Interviewer: The target is a FAS1 domain-containing protein from Rhabditida: MVPNIPVQNGVVHIIDNVLGIVTHTIDQLLMGNPRCTTLMRYMNTIGQLVRGYLSASGGLVTFFAPYNEAFERIPENIERRLLRNRIWLEQVLKLHIVPAKELTSNEITNQTIVNSVDNRFQLYFIRGEWPKNNITYYVIGAGIKAALIQENVAGTNGIVHYIDRVLGVPYQTLWELIRNDTQLQ

The starting design is a 90-residue minibinder: SYMDKLVDLLIADRKGAPPARLIRMMKEVIAAAEQDARALGKARQAGRHIRRLKRNLREAIRNAGDDRIFQHYLRQFIETGGTVLYILQS

Co-folded model of the target and the binder:
């Protein structure tokens, strides 16, 4: 039983995906994803309080993982407040975790409501189809609506959906919303 | 304060600051950790973690020309920085 150590790591990874074999926990998928480096860095500042839910020991979960671009949308003053408040950061990260459930996009309807690890808010969903046959999914948490950009990425302990906004974090102040609307016209 | 410097580093990293700037900010984080740990009476509790910050900084400097390796040690630095933050706030 000799481990198969390919000359190119990309080759081994591609073969696993083609065969449909799931080999990584959600935590491992995120660590290996260059589009999630900000998320992982923020999780690491609070230790294992959140990452534990995403590991093998955390049980079955669904995780809504913001890409780096989602964090870029947060105004710096709001991001600074988030990073300075460990309780708020923990709550925000927990809002992205649905415990004890493997929620696939096929199960998402406009009536779907699930609990997150953060017990202050439930997650709501929108399933849109426009143009015809182009189905889009949105998750809404604590007043933020995020699009599912890449859904149904399976880990050994559940499923990841990658999203374009950070749930529960305003991406504009009222003043910045007014300014950005006039500047982006 | 230590929190201010750590937050500054996190934001600069997210914005893609070059390794030279990030290294300068890592030095500031360590200096603030030492200062705040002494001021709060936490020097003993934080000591091994501050030494780990210093090791991660040395490795990041050594590897500033190789982005993958630099980012590895920056990630380790930030993780340890979170542990120090917890100790200083406890």
């Amino acid at each position: 039983m000799v481990p198969n150590i390919p000359v190119q790591n990309g080759v081994v990874h591609i073969i696993d995906n083609v065969l449909g074999i799931v080999t990584h926990t959600i935590d491992q998928l995120l660590m290996g994803n260059p589009r999630c480096t900000t998320l992982m860095r923020y999780m690491n500042t609070i230790g294992q309080l959140v990452r534990g839910y995403l590991s093998a020991s955390g049980g079955l979960v669904t995780f809504f993982a913001p890409y780096n671009e989602a964090f870029e949308r947060i105004p710096e003053n709001i991001e600074r407040r988030l990073l300075r408040n460990r309780i708020w950061l923990e709550q925000v990260l927990k809002l992205h975790i649905v415990p004890a459930k493997e929620l696939t996009s096929n199960e998402i309807t406009n009536q779907t409501i699930v609990n997150s690890v953060d017990n202050r808010f439930q997650l709501y969903f929108i399933r849109g189809e426009w143009p015809k046959n182009n189905i889009t999914y949105y998750v809404i948490g604590a007043g933020i609506k995020a699009a599912l950009i890449q859904e149904n990425v399976a880990g050994t302990n559940g499923i990841v959906h990658y999203i374009d906004r950070v749930l529960g974090v305003p991406y504009q102040t009222l003043w910045e919303l007014i300014r950005n609307d006039t500047q982006l016209q | 304060s230590y929190m201010d410097k750590l937050v500054d580093l996190l934001i600069a990293d997210r914005k893609g600051a070059p390794p030279a700037r990030l290294i300068r900010m890592m030095k500031e984080v360590i200096a603030a950790a030492e200062q705040d740990a002494r001021a709060l009476g936490k020097a003993r509790q934080a000591g091994r973690h501050i030494r780990r910050l210093k090791r991660n900084l040395r490795e990041a400097i050594r590897n500033a020309g190789d982005d993958r390796i630099f980012q590895h040690y920056l990630r380790q630095f930030i993780e340890t920085g979170g542990t120090v933050l917890y100790i200083l706030q406890s």

Where do they meet?

Designer: Binder helices 1 and 4 lie against a helical patch of the target, where Thr45 and Leu83 sit among the charged Arg41, Glu76, Glu79, Arg80, Arg84 and Arg86. All structures and binding effects here are computed predictions, not laboratory measurements.

Interviewer: Call the best design so far the parent. Binder Ile11 rests against target Glu76, Glu79, Arg80 and Leu83. Assess whether I11L damages binding.

Designer: It does; predicted binding suffers. The candidate has no reliable placement, but since leucine is similarly hydrophobic, shape probably matters here.

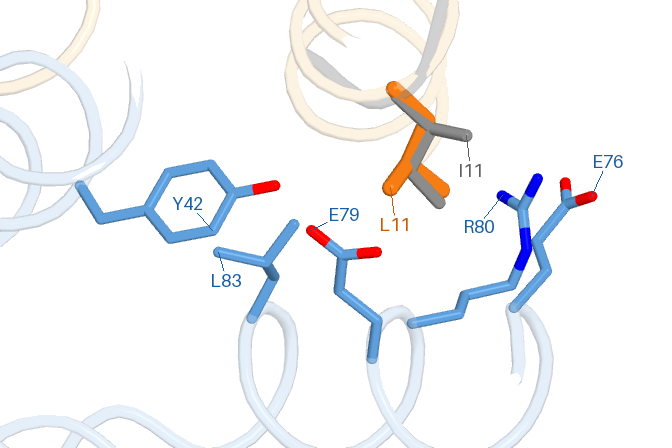
I11L, with the old side chain gray, the new one orange, and target Tyr42, Glu76, Glu79, Arg80 and Leu83 blue. Only one of the repeated predictions is pictured each time, with dashes for its possible hydrogen bonds; the text goes by what most predictions agree on, which may be fewer bonds.

Interviewer: Binder Asp4 forms a salt bridge with target Arg84. My colleague thinks D4L binds more poorly than the parent. Is that true?

Designer: Yes, the prediction agrees. No clear pose emerges, plausibly because leucine cannot pair with arginine's charge.

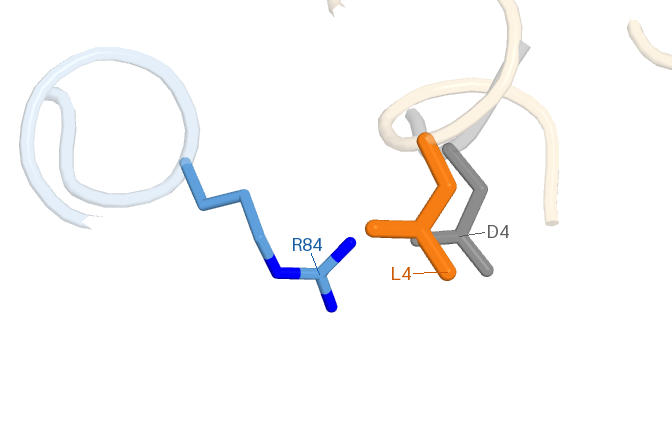
D4L overlaid on the parent's pose, beside target Arg84.

Interviewer: D4N/V7E changes that aspartate and binder Val7, which touches target Arg80 and Leu83. Is binding lost?

Designer: Yes, modelled binding declines, and the pose is uncertain. Neutralizing the aspartate or putting charge into a nonpolar contact could each be responsible.

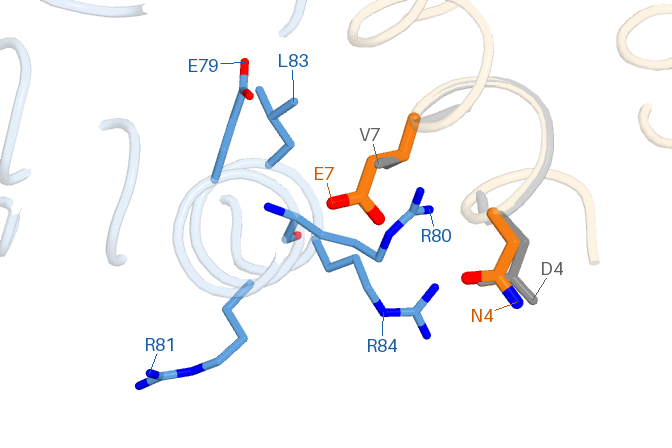
D4N/V7E on the parent's pose, near target Arg80, Leu83 and Arg84.

Interviewer: Binder Met3 leans on target Arg84, while binder Gly82 grazes target Thr45 and Arg86. Should M3I/G82A bind worse than the parent?

Designer: No, it is predicted to bind far better and becomes the parent. Binder Ile3 keeps the contact with target Arg84, and binder Ala82 meets target Thr45. Binder Val7 also reaches that arginine, binder Leu10 shifts from target Thr45 and Leu83 to Arg41 and Ile46, and binder Gln71 loses its hydrogen bond to target Arg41. Helix 1 may sit better, but this pair cannot tell us which substitution helps.

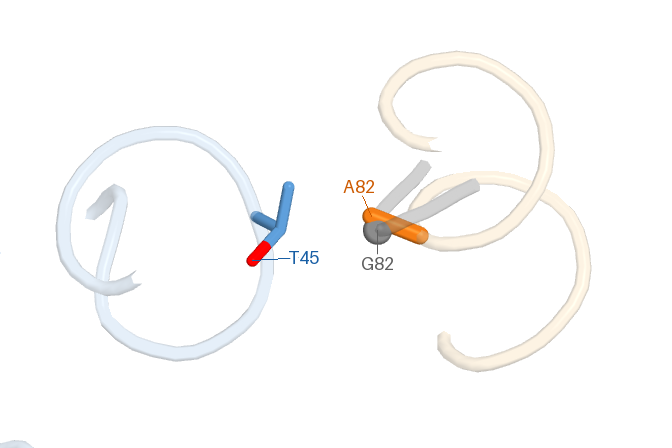
G82A beside target Thr45.

Interviewer: I11D/K15Y replaces binder Ile11, nestled by target Leu83, and binder Lys15, which pairs with target Glu76. Does it hurt?

Designer: Yes, it badly hurts predicted binding, leaving no dependable pose. Aspartate may be repelled by the target's glutamates, and tyrosine cannot keep the salt bridge.

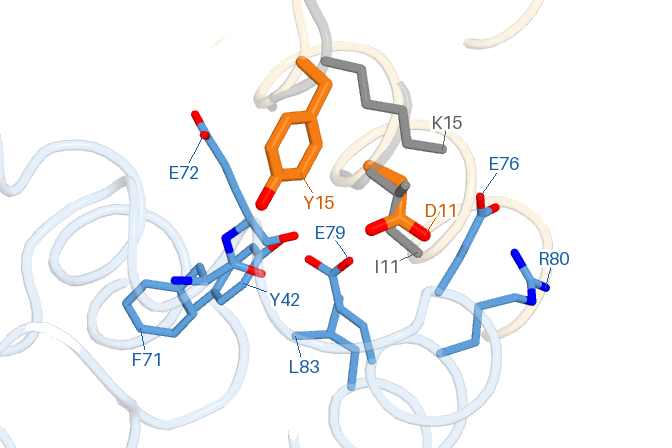
I11D/K15Y on the parent's pose, near target Glu76, Glu79, Arg80 and Leu83.

Interviewer: Binder Asp4 pairs with target Arg84, and binder Ile78 contacts target Arg41 and Thr45. What happens with D4I/I78F?

Designer: Computed binding gets much weaker, with no settled pose. The missing charge, the bulky ring or both could be the cause.

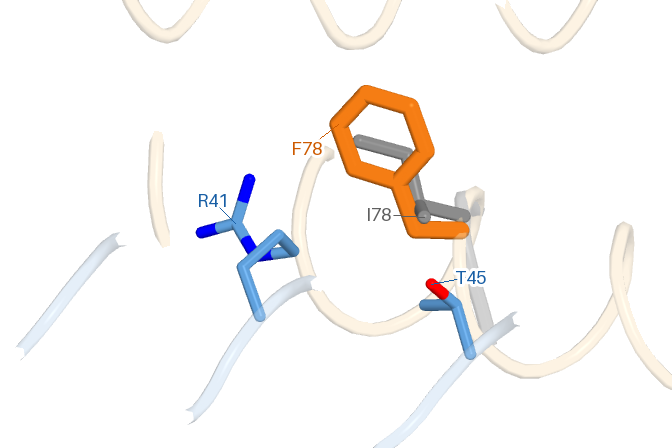
I78F on the parent's pose, beside target Arg41 and Thr45.

Interviewer: Binder Asp13 makes a salt bridge to target Arg41. Assess whether D13Y damages binding.

Designer: It does, severely, in the prediction. The binder cannot be placed reliably, which suggests that an aromatic ring is no replacement for that charge pair.

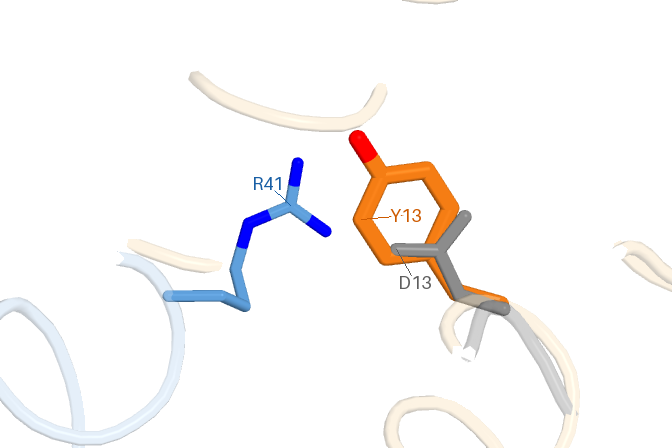
D13Y on the parent's pose, beside target Arg41.

Interviewer: Binder Ile3 touches target Arg84, while binder Arg21, on helix 2, has no lasting target contact. My colleague expects I3M/R21E to bind more poorly. Do you agree?

Designer: Yes, predicted binding is far poorer. Methionine still touches target Arg84, but binder Val7 no longer does. That hints that isoleucine helps seat helix 1, although the charge reversal could also act indirectly.

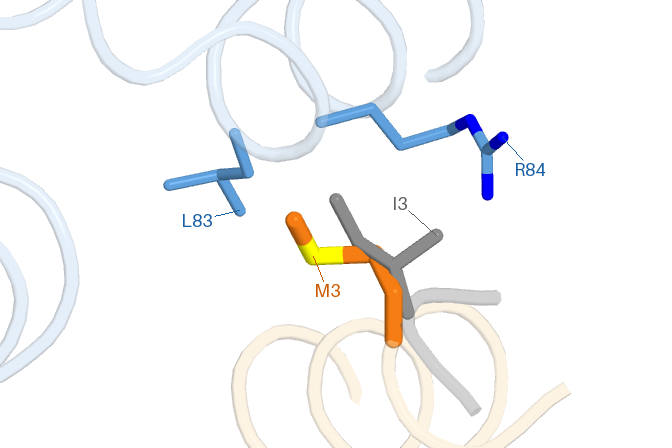
I3M beside target Leu83 and Arg84.

Interviewer: Binder Val7 sits against target Arg80, Leu83 and Arg84. Is binding lost with V7K?

Designer: Yes, modelled binding falls sharply, and the pose is unresolved. A long, positive side chain probably fits poorly between arginines.

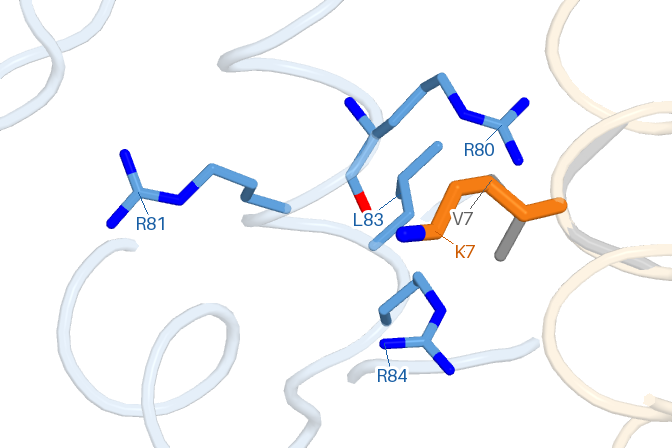
V7K on the parent's pose, near target Arg80, Arg81, Leu83 and Arg84.

Interviewer: V7L/L85M changes the same valine and binder Leu85, which only brushes target Ile46. Should this candidate bind worse?

Designer: Yes, it is expected to bind far worse, with no trustworthy pose. The valine's niche may be too tight for leucine, though methionine could share the blame.

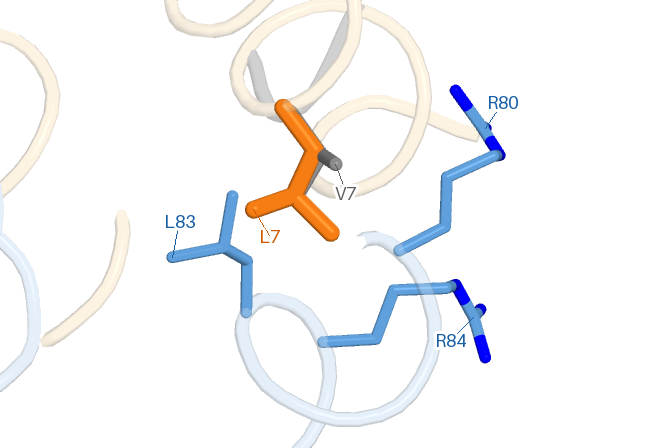
V7L on the parent's pose, near target Arg80, Leu83 and Arg84.

Interviewer: Binder Ile11 still lies against target Glu76, Glu79, Arg80 and Leu83. Does I11R hurt?

Designer: Yes, predicted binding drops steeply, and no firm pose remains. Despite the nearby glutamates, this spot seems to need compact nonpolar packing.

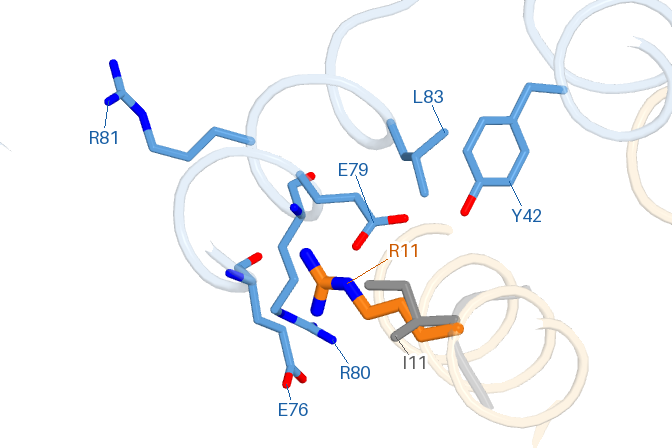
I11R on the parent's pose, near target Glu76, Glu79, Arg80 and Leu83.

Interviewer: In this parent, binder Tyr86 just grazes target Arg86. What happens if we go with Y86Q?

Designer: Very little; computed binding is roughly unchanged, and the parent stays. Glutamine grazes the same arginine, so the ring apparently adds little here. Binder Val7 loses touch with target Arg84, as does binder Leu10 with target Ile46, without evident cost.

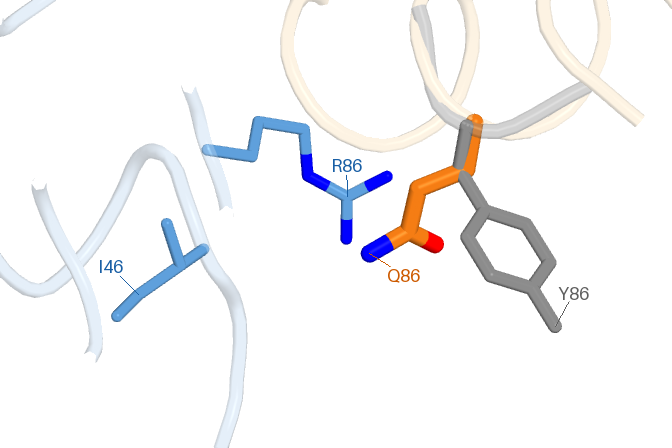
Y86Q near target Ile46 and Arg86.

Interviewer: I11Y/E79D changes binder Ile11, in its niche by target Leu83, and the binder's own Glu79, which has no stable target contact. Assess whether it damages binding.

Designer: It does; predicted binding suffers greatly, with no clear placement. Tyrosine may be too bulky, consistent with a need for isoleucine's shape, but its effect is not isolated.

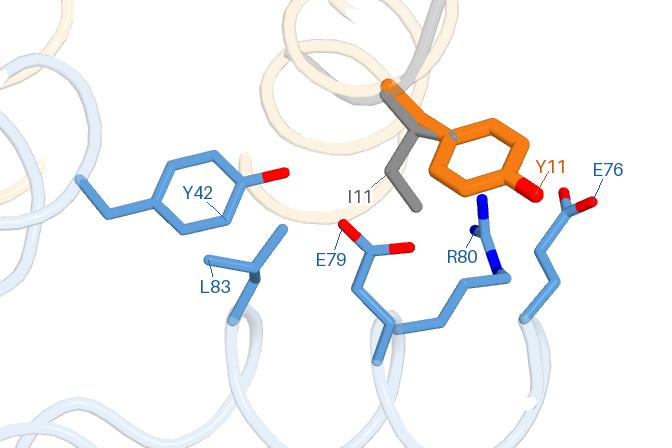
I11Y on the parent's pose, near target Tyr42, Glu76, Glu79, Arg80 and Leu83.

Interviewer: Binder Ile78 rests on target Arg41 and Thr45. Is it true, as my colleague thinks, that I78Q binds more poorly?

Designer: No, it is predicted to bind more strongly and becomes the parent. Glutamine stays against target Arg41, and binder Glu79 now meets target Asn44. A polar side chain may suit these polar surroundings better.

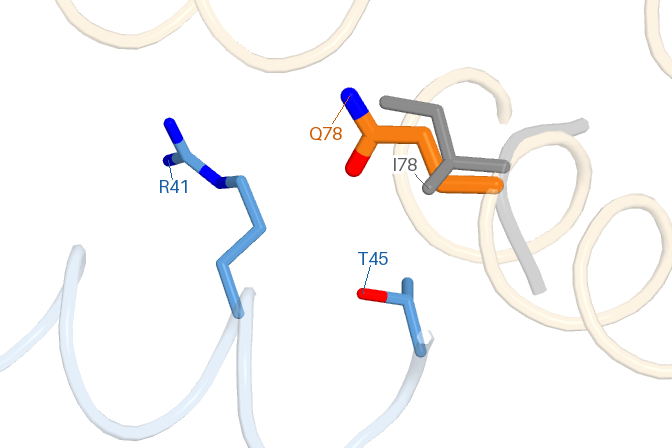
I78Q beside target Arg41 and Thr45.

Interviewer: Binder Leu10 now lies against target Ile46. Is binding lost with L10N?

Designer: Yes, modelled binding declines heavily. Asparagine merely brushes target Leu83, so lost hydrophobic packing is the likely cause.

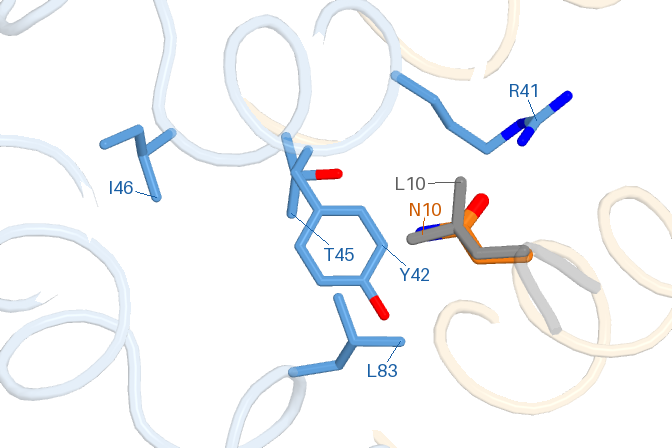
L10N near target Tyr42, Thr45, Ile46 and Leu83.

Interviewer: Binder Asp8 forms a salt bridge with target Arg80. Should D8E bind worse than the parent?

Designer: Yes, far worse by prediction, and without a reliable pose. The charge is preserved, so the extra length probably spoils the geometry.

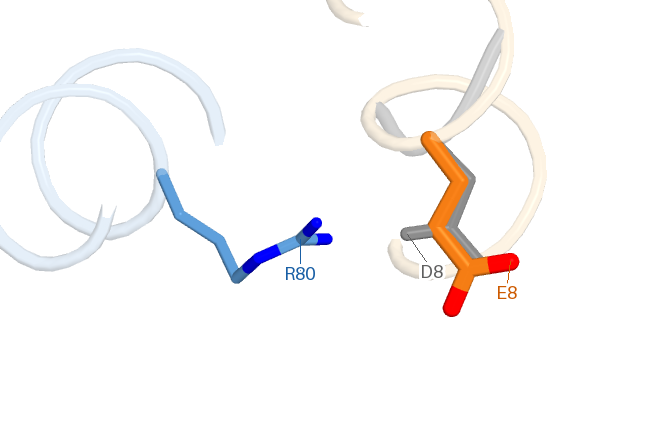
D8E on the parent's pose, beside target Arg80.

Interviewer: Does D8Q, at that same bridge to target Arg80, hurt?

Designer: Yes, it greatly hurts computed binding, again leaving the pose uncertain. Glutamine is both longer and neutral, which fits a preference for a short acid.

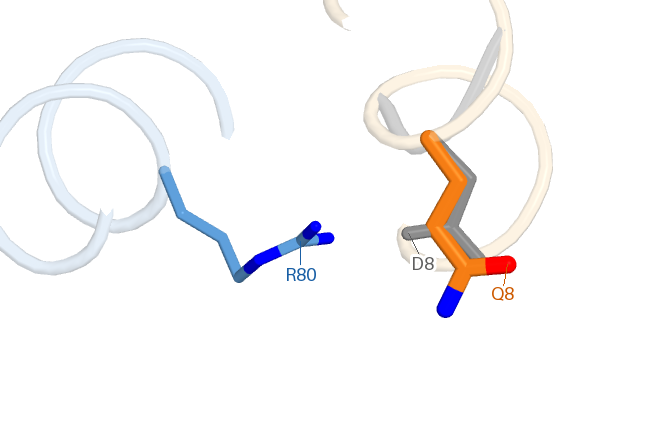
D8Q on the parent's pose, beside target Arg80.

Interviewer: Binder Ala82 sits against target Thr45. What happens with A82G?

Designer: Predicted binding improves greatly, making this the parent. Glycine only skims target Thr45, Gln48 and Arg86, but binder Leu6 gains contact with target Thr45, binder Leu10 meets target Tyr42, and binder Gln71 regains its hydrogen bond to target Arg41. Removing the methyl may let the helices settle. This also suggests that M3I drives the earlier paired gain, though the background differs.

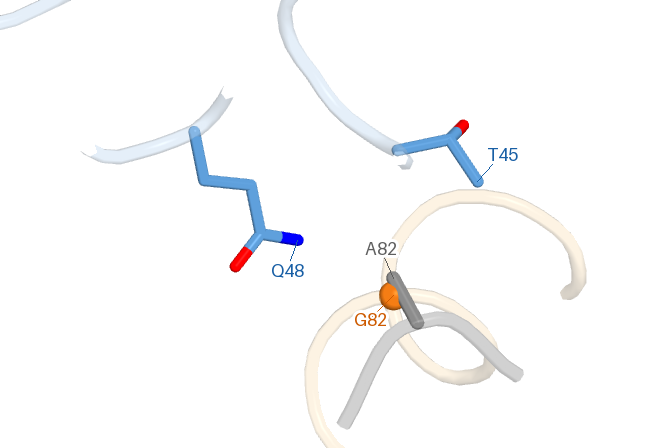
A82G beside target Thr45 and Gln48.

Interviewer: Which design is best overall?

Designer: The one carrying M3I/I78Q, predicted to bind far better than the start: SYIDKLVDLLIADRKGAPPARLIRMMKEVIAAAEQDARALGKARQAGRHIRRLKRNLREAIRNAGDDRIFQHYLRQFQETGGTVLYILQS

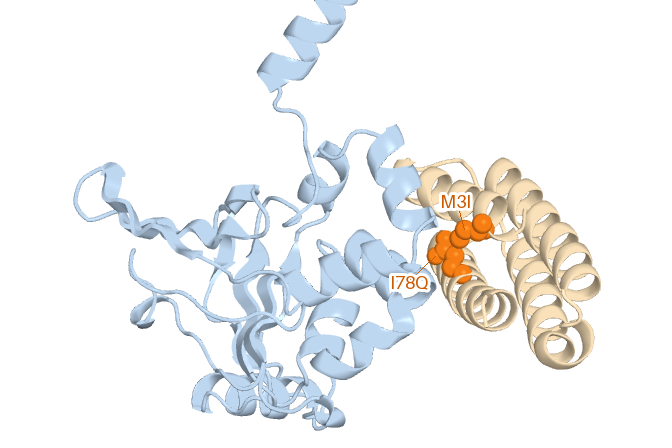
The final complex, with the target pale blue, the binder pale orange and the M3I/I78Q side chains as orange spheres.

Interviewer: What does this target want from a binder?

Designer: The predictions favor a closely fitted hydrophobic strip on helix 1. Binder Ile3, Val7 and Ile11 cover the target's Arg80, Leu83 and Arg84, while binder Leu6 and Leu10 cover its Tyr42, Thr45 and Ile46. Matching charges flank the strip: binder Asp4, Asp8 and Asp13 pair with target Arg84, Arg80 and Arg41, respectively, and binder Arg14 and Lys15 with target Glu79 and Glu76.

On binder helix 4, they favor polar glutamine at 78 and tiny glycine at 82, while position 86 tolerates glutamine in the parent where it appears. They argue against reshaping binder Ile11, adding bulk or charge at Val7, making Leu10 polar, neutralizing the bridging aspartates, or lengthening Asp8 even with its charge intact.